Engineer: What surface of the target does this binder cover, and what am I starting from?

Analyst: The target is a HEAT repeat domain-containing protein from Verrucomicrobiales, and the sequence here may be only one domain of it. The binder covers a mostly helical face where greasy side chains sit among acidic and basic ones, with a nearby loop at the edge. Such a surface offers both packing and charge pairing. The binder is an 83-residue miniprotein with two long helices.

Engineer: Here are the two sequences.
Target: MSLWRREASERLPELQNIIASRLVDSPMMLWIELNIKFEKLSKSQPPPIDLLRRIWRYCEWSLQHGSPEVQTAAALGFCEHLIQTPERAALLPQIMSSADYIGLRKLMEYHHSPAEVDEWSRKLWPKRIGR
Starting binder: MSEREKYLRRRLRFLLLLLAEVFRDQMEVDRRQARLSSSGSNSDDVKIRKEELNEEEERLKEEYDALWAIFMAVRERLKEVTK

The two are predicted to dock like this:
């Protein structure tokens, strides 16, 4: 079993049906399926914040410790889509830090204008006005 | 595995390679844009280079969007075949 699949199984045991699926034969297919699941989970009532947070932490692992293929898969399949819908965007403060969001800015800009990315940042992490 | 499934998996792998290439090109354009911005120059030559990079950035976005749409359509077909 590849390292990325083993890591996913350990971090995301609830999603073993996705991780072990015949459809998921590459890191890219995994991240596509995880992004689709992330979107669905974000619309749940209540959203499962712990699981969503663990998907983000697996993304961090993928970006920091994955092979170039795994890094590309996480970036293209997941990070570019963080603000894809209002429902998932609204949850980001419970899942990641403002610094995490800012670090992914260029990836989100492949699908969204810089103004849209900035507007979400201000809405999600309102700063104390002291400048 | 059916011949249809083998075909769709080959298409997905090829589309993944194309998407990865576009992604790398987008990162290179980003790096060049950052270097021009950090130069502090507003010469006509720098303005022309910035315009060229903006045009390439837009072209890459269009290419990416087209490839992504095809990729997702093929993925949906593969899901139906592997049901």
């Amino acid at each position: 079993m590849s390292l990325w699949r083993r890591e996913a199984s350990e971090r995301l045991p609830e999603l073993q049906n996705i991780i072990a699926s015949r459809l998921v034969d590459s890191p890219m297919m995994l991240w596509i399926e995880l992004n689709i699941k992330f979107e669905k989970l974000s619309k749940s009532q209540p959203p499962p914040i712990d699981l969503l947070r663990r998907i983000w932490r697996y993304c961090e692992w993928s970006l920091q410790h994955g092979s170039p293929e795994v890094q590309t898969a996480a970036a293209l399949g997941f990070c570019e889509h963080l603000i894809q819908t209002p429902e998932r965007a609204a949850l980001l403060p419970q899942i990641m830090s403002s610094a995490d969001y800012i670090g992914l800015r260029k990836l989100m800009e492949y699908h969204h204008s810089p103004a849209e990315v900035d507007e979400w940042s201000r809405k999600l992490w309102p700063k104390r006005i002291g400048r | 595995m059916s011949e249809r499934e083998k075909y769709l998996r080959r298409r997905l792998r090829f589309l993944l390679l194309l998407l990865a290439e576009v992604f790398r090109d987008q990162m290179e354009v980003d790096r060049r844009q950052a270097r021009l911005s950090s130069s502090g120059s507003n010469s006509d030559d720098v303005k022309i280079r910035k315009e060229e990079l903006n045009e390439e950035e837009e072209r890459l976005k269009e290419e990416y969007d087209a490839l992504w749409a095809i990729f997702m359509a093929v993925r949906e077909r593969l899901k139906e075949v592997t049901k």

Analyst: Every structure and outcome we discuss is a computed estimate drawn from predicted interfaces; none has been measured. The starting design has no trustworthy predicted placement on the target, so its contacts can't be listed. It is the first incumbent.

Engineer: Trial 1 changes the binder's second helix. Does Trp68 to Lys make this a weaker predicted binder of the target?

Analyst: Yes, weaker by prediction, so the starting design remains the incumbent. The swap replaces a large aromatic side chain with a charged, flexible one. Neither version has a reliable placement, so no contact explains the drop. A plausible reading is that position 68 prefers a greasy side chain.

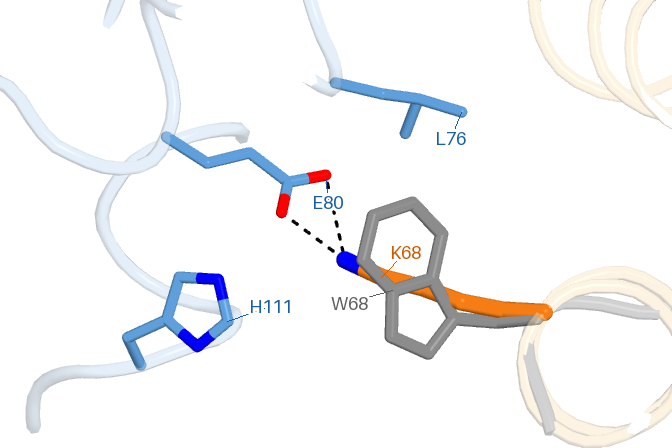
Trp68 to Lys, with the old side chain in gray, the new one in orange and the target's Leu76, Glu80 and His111 in blue; the old binder is laid onto the new pose. Dashes in these pictures mark polar contacts in a single prediction; the discussion ignores those that don't recur across predictions.

Engineer: Trial 2 stays on that helix. Tell me whether the Tyr64 to Ile variant gains or loses predicted affinity.

Analyst: It loses predicted affinity, and the incumbent stands. Isoleucine is still greasy, but it lacks tyrosine's ring and hydroxyl. The loss of either may matter, though with no dependable pose before or after, the contacts can't say.

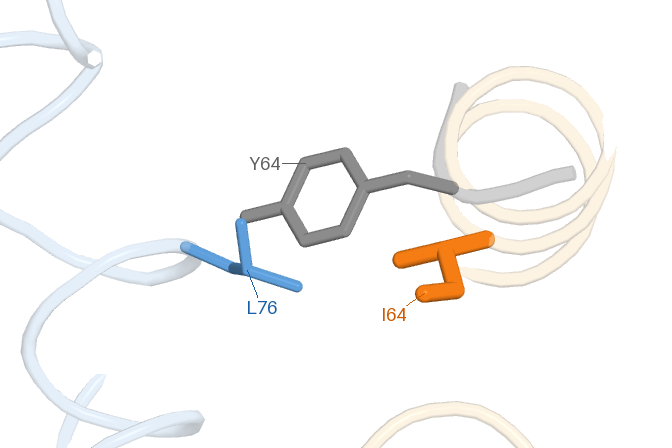
Tyr64 to Ile near the target's Leu76, with the old binder laid onto the new pose.

Engineer: Trial 3 moves to the first helix. Is Glu5 to Gln an upgrade in the predictions?

Analyst: No, a predicted downgrade; the incumbent is unchanged. Glutamine is close to glutamate in size but has no negative charge, so the lost charge is the likeliest cause. Both poses are too uncertain to show which target residue would feel it.

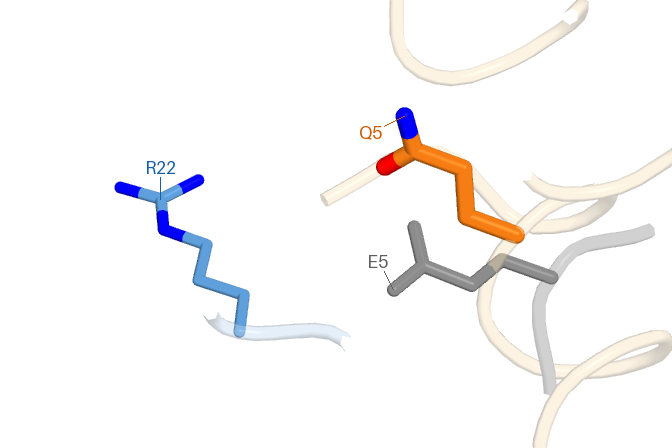
Glu5 to Gln beside the target's Arg22.

Engineer: Trial 4 returns to the second helix. Does Arg75 to Leu make this a weaker predicted binder?

Analyst: Yes, it is predicted to be weaker, and the starting design is kept. Leucine can pack but cannot form a salt bridge as arginine can. That may be the cost, but the placement is unclear on both sides of the swap.

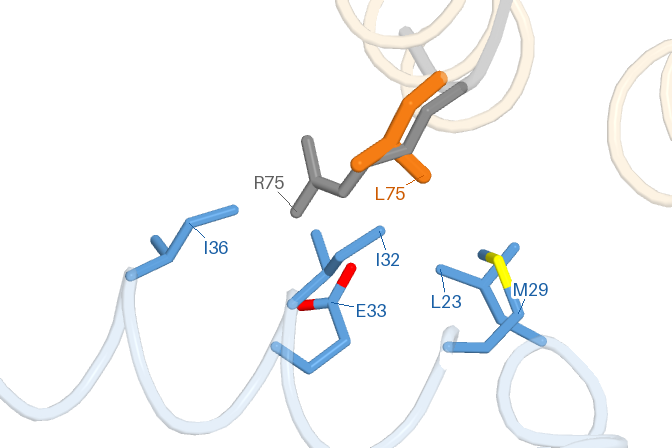
Arg75 to Leu, drawn with the target's Leu23, Met29, Ile32, Glu33 and Ile36.

Engineer: Trial 5 goes to the first helix. Tell me whether the Met27 to Glu variant gains or loses predicted affinity.

Analyst: It loses predicted affinity, so the incumbent holds. The swap puts a negative charge where a flexible, greasy side chain was. No reliable contact exists in either version, so the reason stays open.

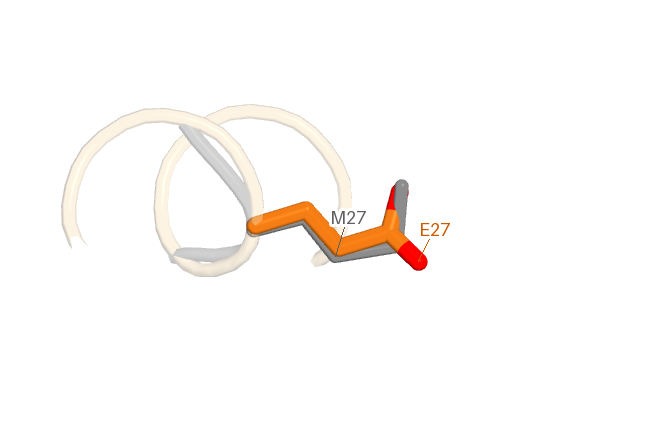
Met27 to Glu, with the old binder laid onto the new pose and no target residue close enough to be drawn.

Engineer: Trial 6 does the reverse on the second helix, trading charge for grease. Is Lys61 to Met an upgrade?

Analyst: No, more of a sidegrade: predicted binding is about the same, and the incumbent is retained. Losing the positive charge costs nothing visible here, but neither placement is firm enough to show what the side chain does.

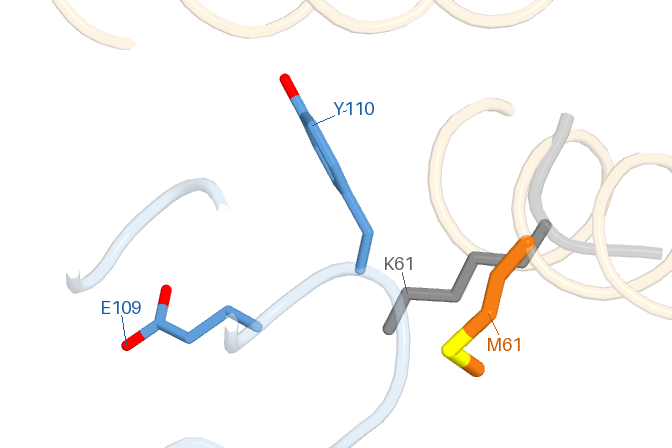
Lys61 to Met near the target's Glu109 and Tyr110.

Engineer: Trial 7 puts a proline in the first helix. Does Arg9 to Pro make this a weaker predicted binder?

Analyst: Yes, weaker by prediction, and the starting design is still the incumbent. Proline removes arginine's charge and also tends to disrupt helices. Either could be responsible; without a dependable pose, the two can't be separated.

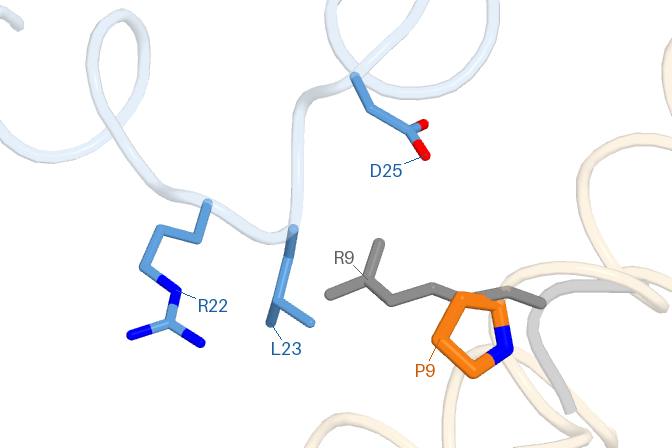
Arg9 to Pro beside the target's Arg22, Leu23 and Asp25.

Engineer: Trial 8 revisits position 64, still tyrosine in the incumbent. Tell me whether the Tyr64 to His variant gains or loses predicted affinity.

Analyst: It gains predicted affinity, by a large margin, and becomes the new incumbent. The complex now has a confident predicted placement, with the binder's His64 packed against the target's Tyr110. Histidine is smaller than tyrosine and more polar than isoleucine, a combination that may suit this spot. The starting contacts are unknown, so that remains an inference.

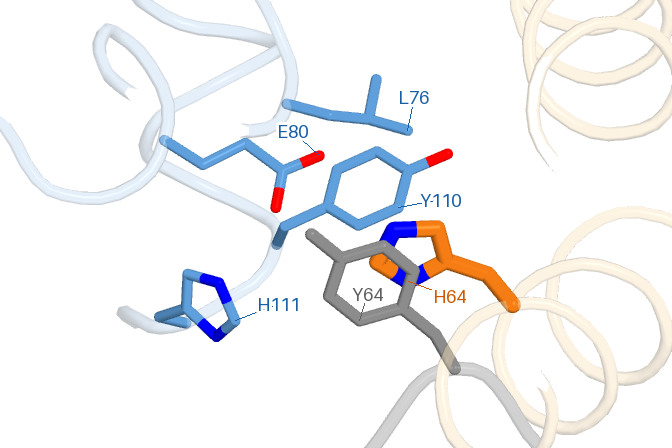
Tyr64 to His, drawn with the target's Leu76, Glu80, Tyr110 and His111.

Engineer: Trial 9 repeats an earlier swap in this new background. Is Arg75 to Leu an upgrade now?

Analyst: No, a severe predicted downgrade; the His64 design stays. This time the old contacts are visible: the binder's Arg75 packs on the target's Met29 and Ile32 and forms a salt bridge with its Glu33. Leucine has no charge to pair with Glu33, which probably contributes to the loss. With it, the confident placement disappears.

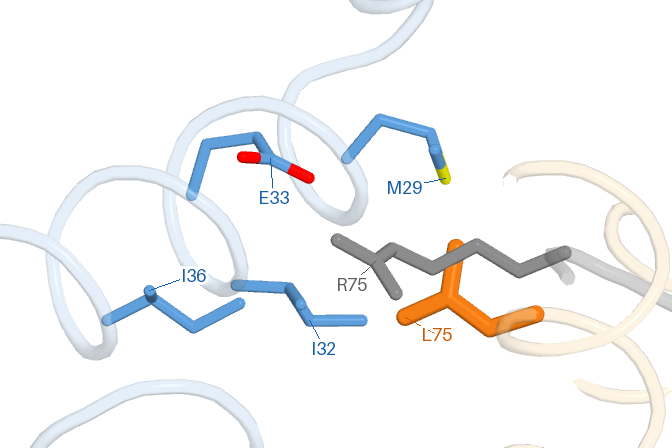
Arg75 to Leu in the His64 background, with the target's Met29, Ile32, Glu33 and Ile36.

Engineer: Trial 10 sits near the start of the second helix. Does Asp45 to Gly make this a weaker predicted binder?

Analyst: No, predicted binding is essentially unchanged, and the incumbent is not replaced. Neither residue makes a lasting contact with the target, which fits the flat result. Elsewhere, the binder's Arg13 loses its salt bridge with the target's Glu69, and its Asp30 no longer packs on Lys106, yet the overall prediction hardly moves.

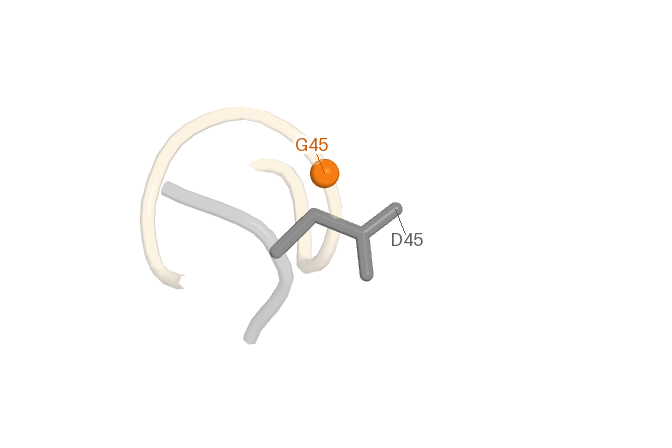
Asp45 to Gly, with no target residue close enough to be drawn.

Engineer: Trial 11 tests position 9 again, with a milder replacement than proline. Tell me whether the Arg9 to Gln variant gains or loses predicted affinity.

Analyst: It loses a great deal of predicted affinity, so the His64 design carries on. The binder's Arg9 forms a salt bridge with the target's Asp25 and hydrogen-bonds to the backbone of its Arg22, despite the like charge of Arg22 nearby. Glutamine is polar but uncharged, so it can't replace the salt bridge. The reliable placement is lost too.

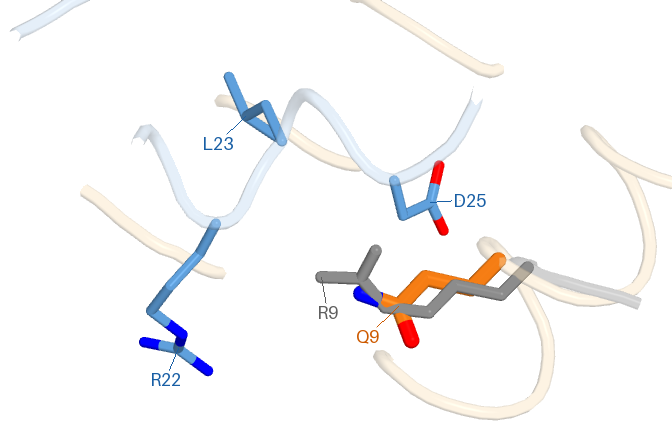
Arg9 to Gln, drawn with the target's Arg22, Leu23 and Asp25.

Engineer: Trial 12 exchanges one greasy residue for another on the second helix. Is Met72 to Leu an upgrade?

Analyst: No, a large predicted downgrade, and the incumbent survives. The binder's Met72 packs on the target's Ile32, while the leucine version has no confident pose. Both side chains are nonpolar, so the contacts don't explain so big a fall. Shape may matter here.

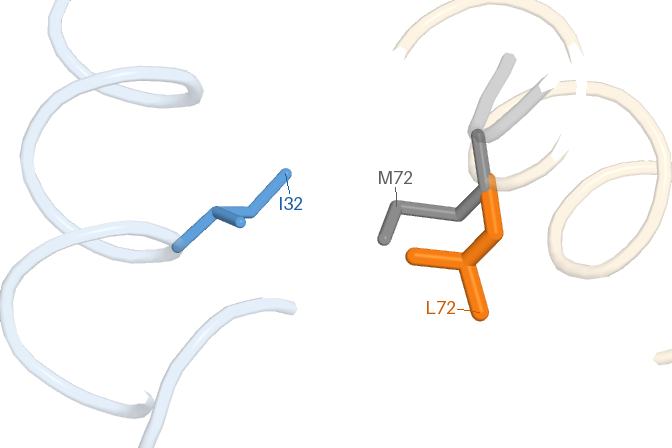
Met72 to Leu against the target's Ile32.

Engineer: Trial 13 keeps the positive charge at position 61. Does Lys61 to Arg make this a weaker predicted binder?

Analyst: No, the predicted strength is about the same, and the incumbent is kept. Both side chains hydrogen-bond to the backbone of the target's Tyr110, and arginine also packs on that residue. Meanwhile the binder's Leu12 loses its packing on Met29, and its Asp30 loses its packing on Lys106. Those losses may offset the gain.

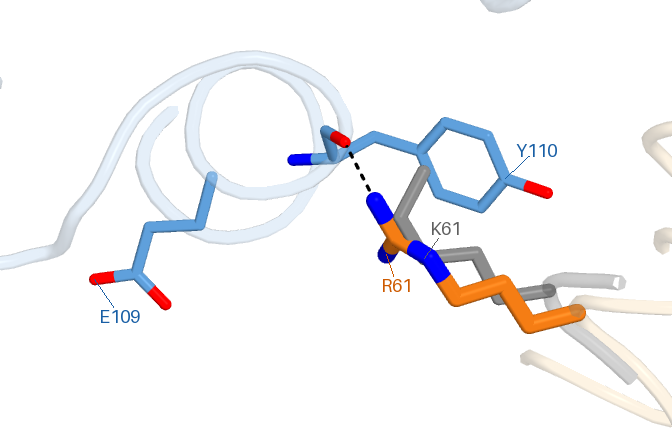
Lys61 to Arg beside the target's Glu109 and Tyr110.

Engineer: Trial 14 moves to the first helix. Tell me whether the Gln26 to Tyr variant gains or loses predicted affinity.

Analyst: It gains a lot of predicted affinity and becomes the new incumbent, carrying both His64 and Tyr26. Glutamine packs only on the target's Tyr110. Tyrosine packs on both Tyr110 and Lys106 and hydrogen-bonds to the backbone of Lys106. Its large ring and polar hydroxyl plausibly account for the added contacts. Nearby, the binder's His64 gains a hydrogen bond to the target's Glu80, and its Lys61 shifts its hydrogen bond from the backbone of Tyr110 to that of Glu109.

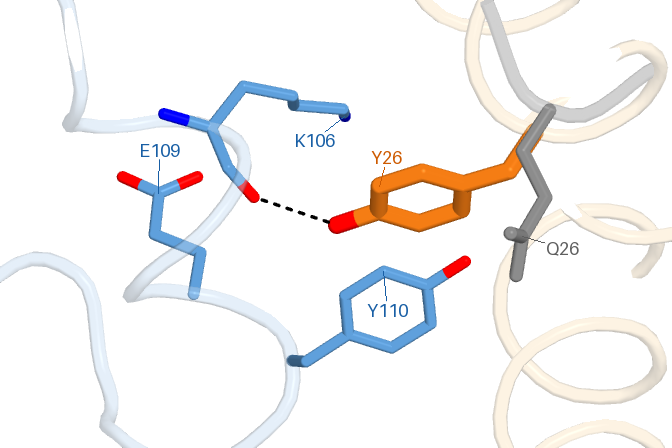
Gln26 to Tyr, drawn with the target's Lys106, Glu109 and Tyr110.

Engineer: Trial 15 introduces a charge on the first helix. Is Leu16 to Lys an upgrade?

Analyst: No, a sidegrade in the predictions, so the His64 and Tyr26 design remains. Both side chains pack on the target's Met28, and lysine adds a hydrogen bond to its Ser26. The binder's Trp68 also picks up packing on Gly77 and His81. Lysine's long carbon chain may let it keep the greasy contact, but the extra contacts bring no clear predicted benefit.

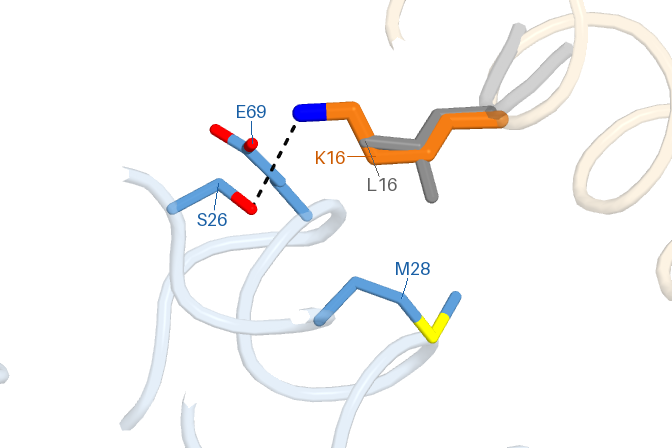
Leu16 to Lys near the target's Ser26, Met28 and Glu69.

Engineer: Trial 16 asks whether position 26 needs its tyrosine. Does Tyr26 to Met make this a weaker predicted binder?

Analyst: Yes, weaker by prediction, and Tyr26 stays. Methionine still packs on the target's Tyr110 but loses both the packing on Lys106 and the hydrogen bond to its backbone. A nonpolar side chain can't supply that bond, a likely part of the cost. The binder's Lys61 and His64 also lose contacts with the backbone of Glu109 and with Tyr110, while its Leu19 gains packing on Leu76.

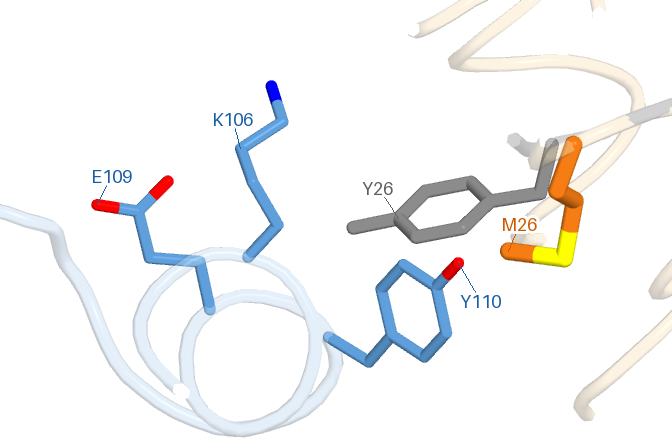
Tyr26 to Met, with the target's Lys106, Glu109 and Tyr110.

Engineer: Trial 17 tries a shorter polar residue at position 9. Tell me whether the Arg9 to Asn variant gains or loses predicted affinity.

Analyst: It loses a large amount of predicted affinity, so the incumbent keeps Arg9. Asparagine makes only marginal contact with the target's Asp25, and the salt bridge and the hydrogen bond to the backbone of Arg22 are gone. It is shorter and uncharged, which fits those losses. The binder's Leu12 also stops packing on Met29.

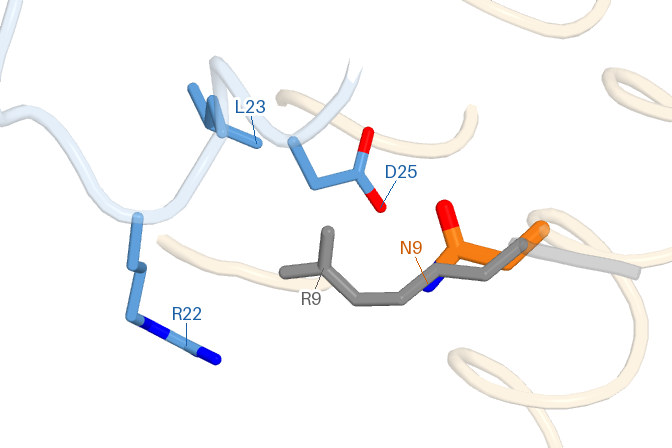
Arg9 to Asn beside the target's Arg22, Leu23 and Asp25.

Engineer: Trial 18 is a small trim on the first helix. Is Leu12 to Val an upgrade?

Analyst: No, a predicted downgrade; the incumbent is unchanged. The binder's Leu12 packs on the target's Met29, whereas valine makes no lasting contact. Its shorter side chain probably fails to fill the same space.

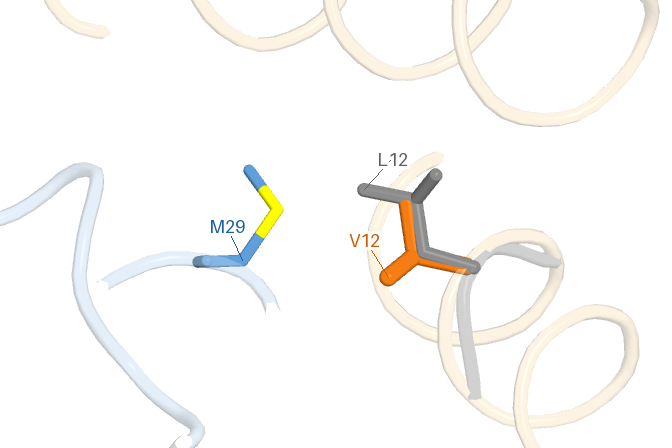
Leu12 to Val against the target's Met29.

Engineer: Which design finishes as the overall best?

Analyst: The one from trial 14, with Tyr64 to His and Gln26 to Tyr. It is predicted to be far better than the start, with a confident interface.
Final binder: MSEREKYLRRRLRFLLLLLAEVFRDYMEVDRRQARLSSSGSNSDDVKIRKEELNEEEERLKEEHDALWAIFMAVRERLKEVTK

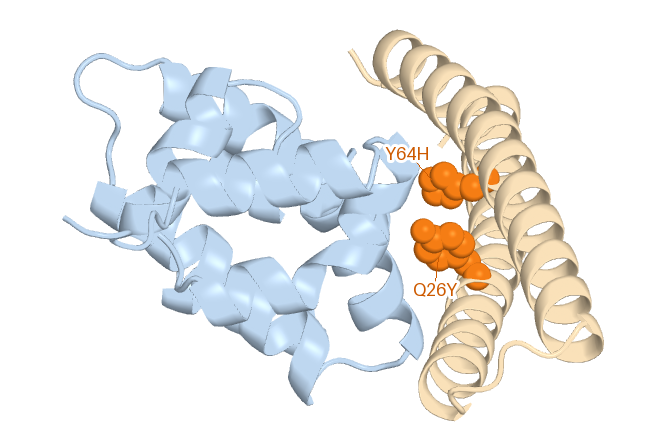
The whole final complex, with the target in pale blue, the binder in pale orange and the side chains that differ from the start as orange spheres.

Engineer: So what does this target want from a binder?

Analyst: The predictions favor charge at the edges and well-fitted packing between. Position 9 needs arginine facing the target's Asp25 and the backbone of Arg22: proline, glutamine and asparagine all fare worse. Position 75 also favors arginine, which pairs with Glu33 and packs on Met29 and Ile32; leucine fails in both backgrounds. Glutamate at position 5 is favored too, and in the final model it forms a salt bridge with Arg22.

For packing, keep leucine at 12 for Met29 and methionine at 72 for Ile32, since even similar greasy replacements are predicted to cost affinity. Keep Trp68, which packs on Met28, Ile32 and Leu76 in the final model. Around Lys106 and Tyr110, the predictions favor side chains that combine a ring with polarity: tyrosine at 26 and histidine at 64, though tyrosine at 64 does less well, so size probably matters there.

Positions 16, 45 and 61 look tolerant of the swaps tried. The binder's Phe23, packed on Thr72, Ala75, Leu76 and Leu107, and its Asp30 and Glu57, both paired with Lys106, look useful but remain untested. Above all, avoid removing the charge at 9 or 75, trimming Leu12, or assuming that one greasy residue can stand in for another.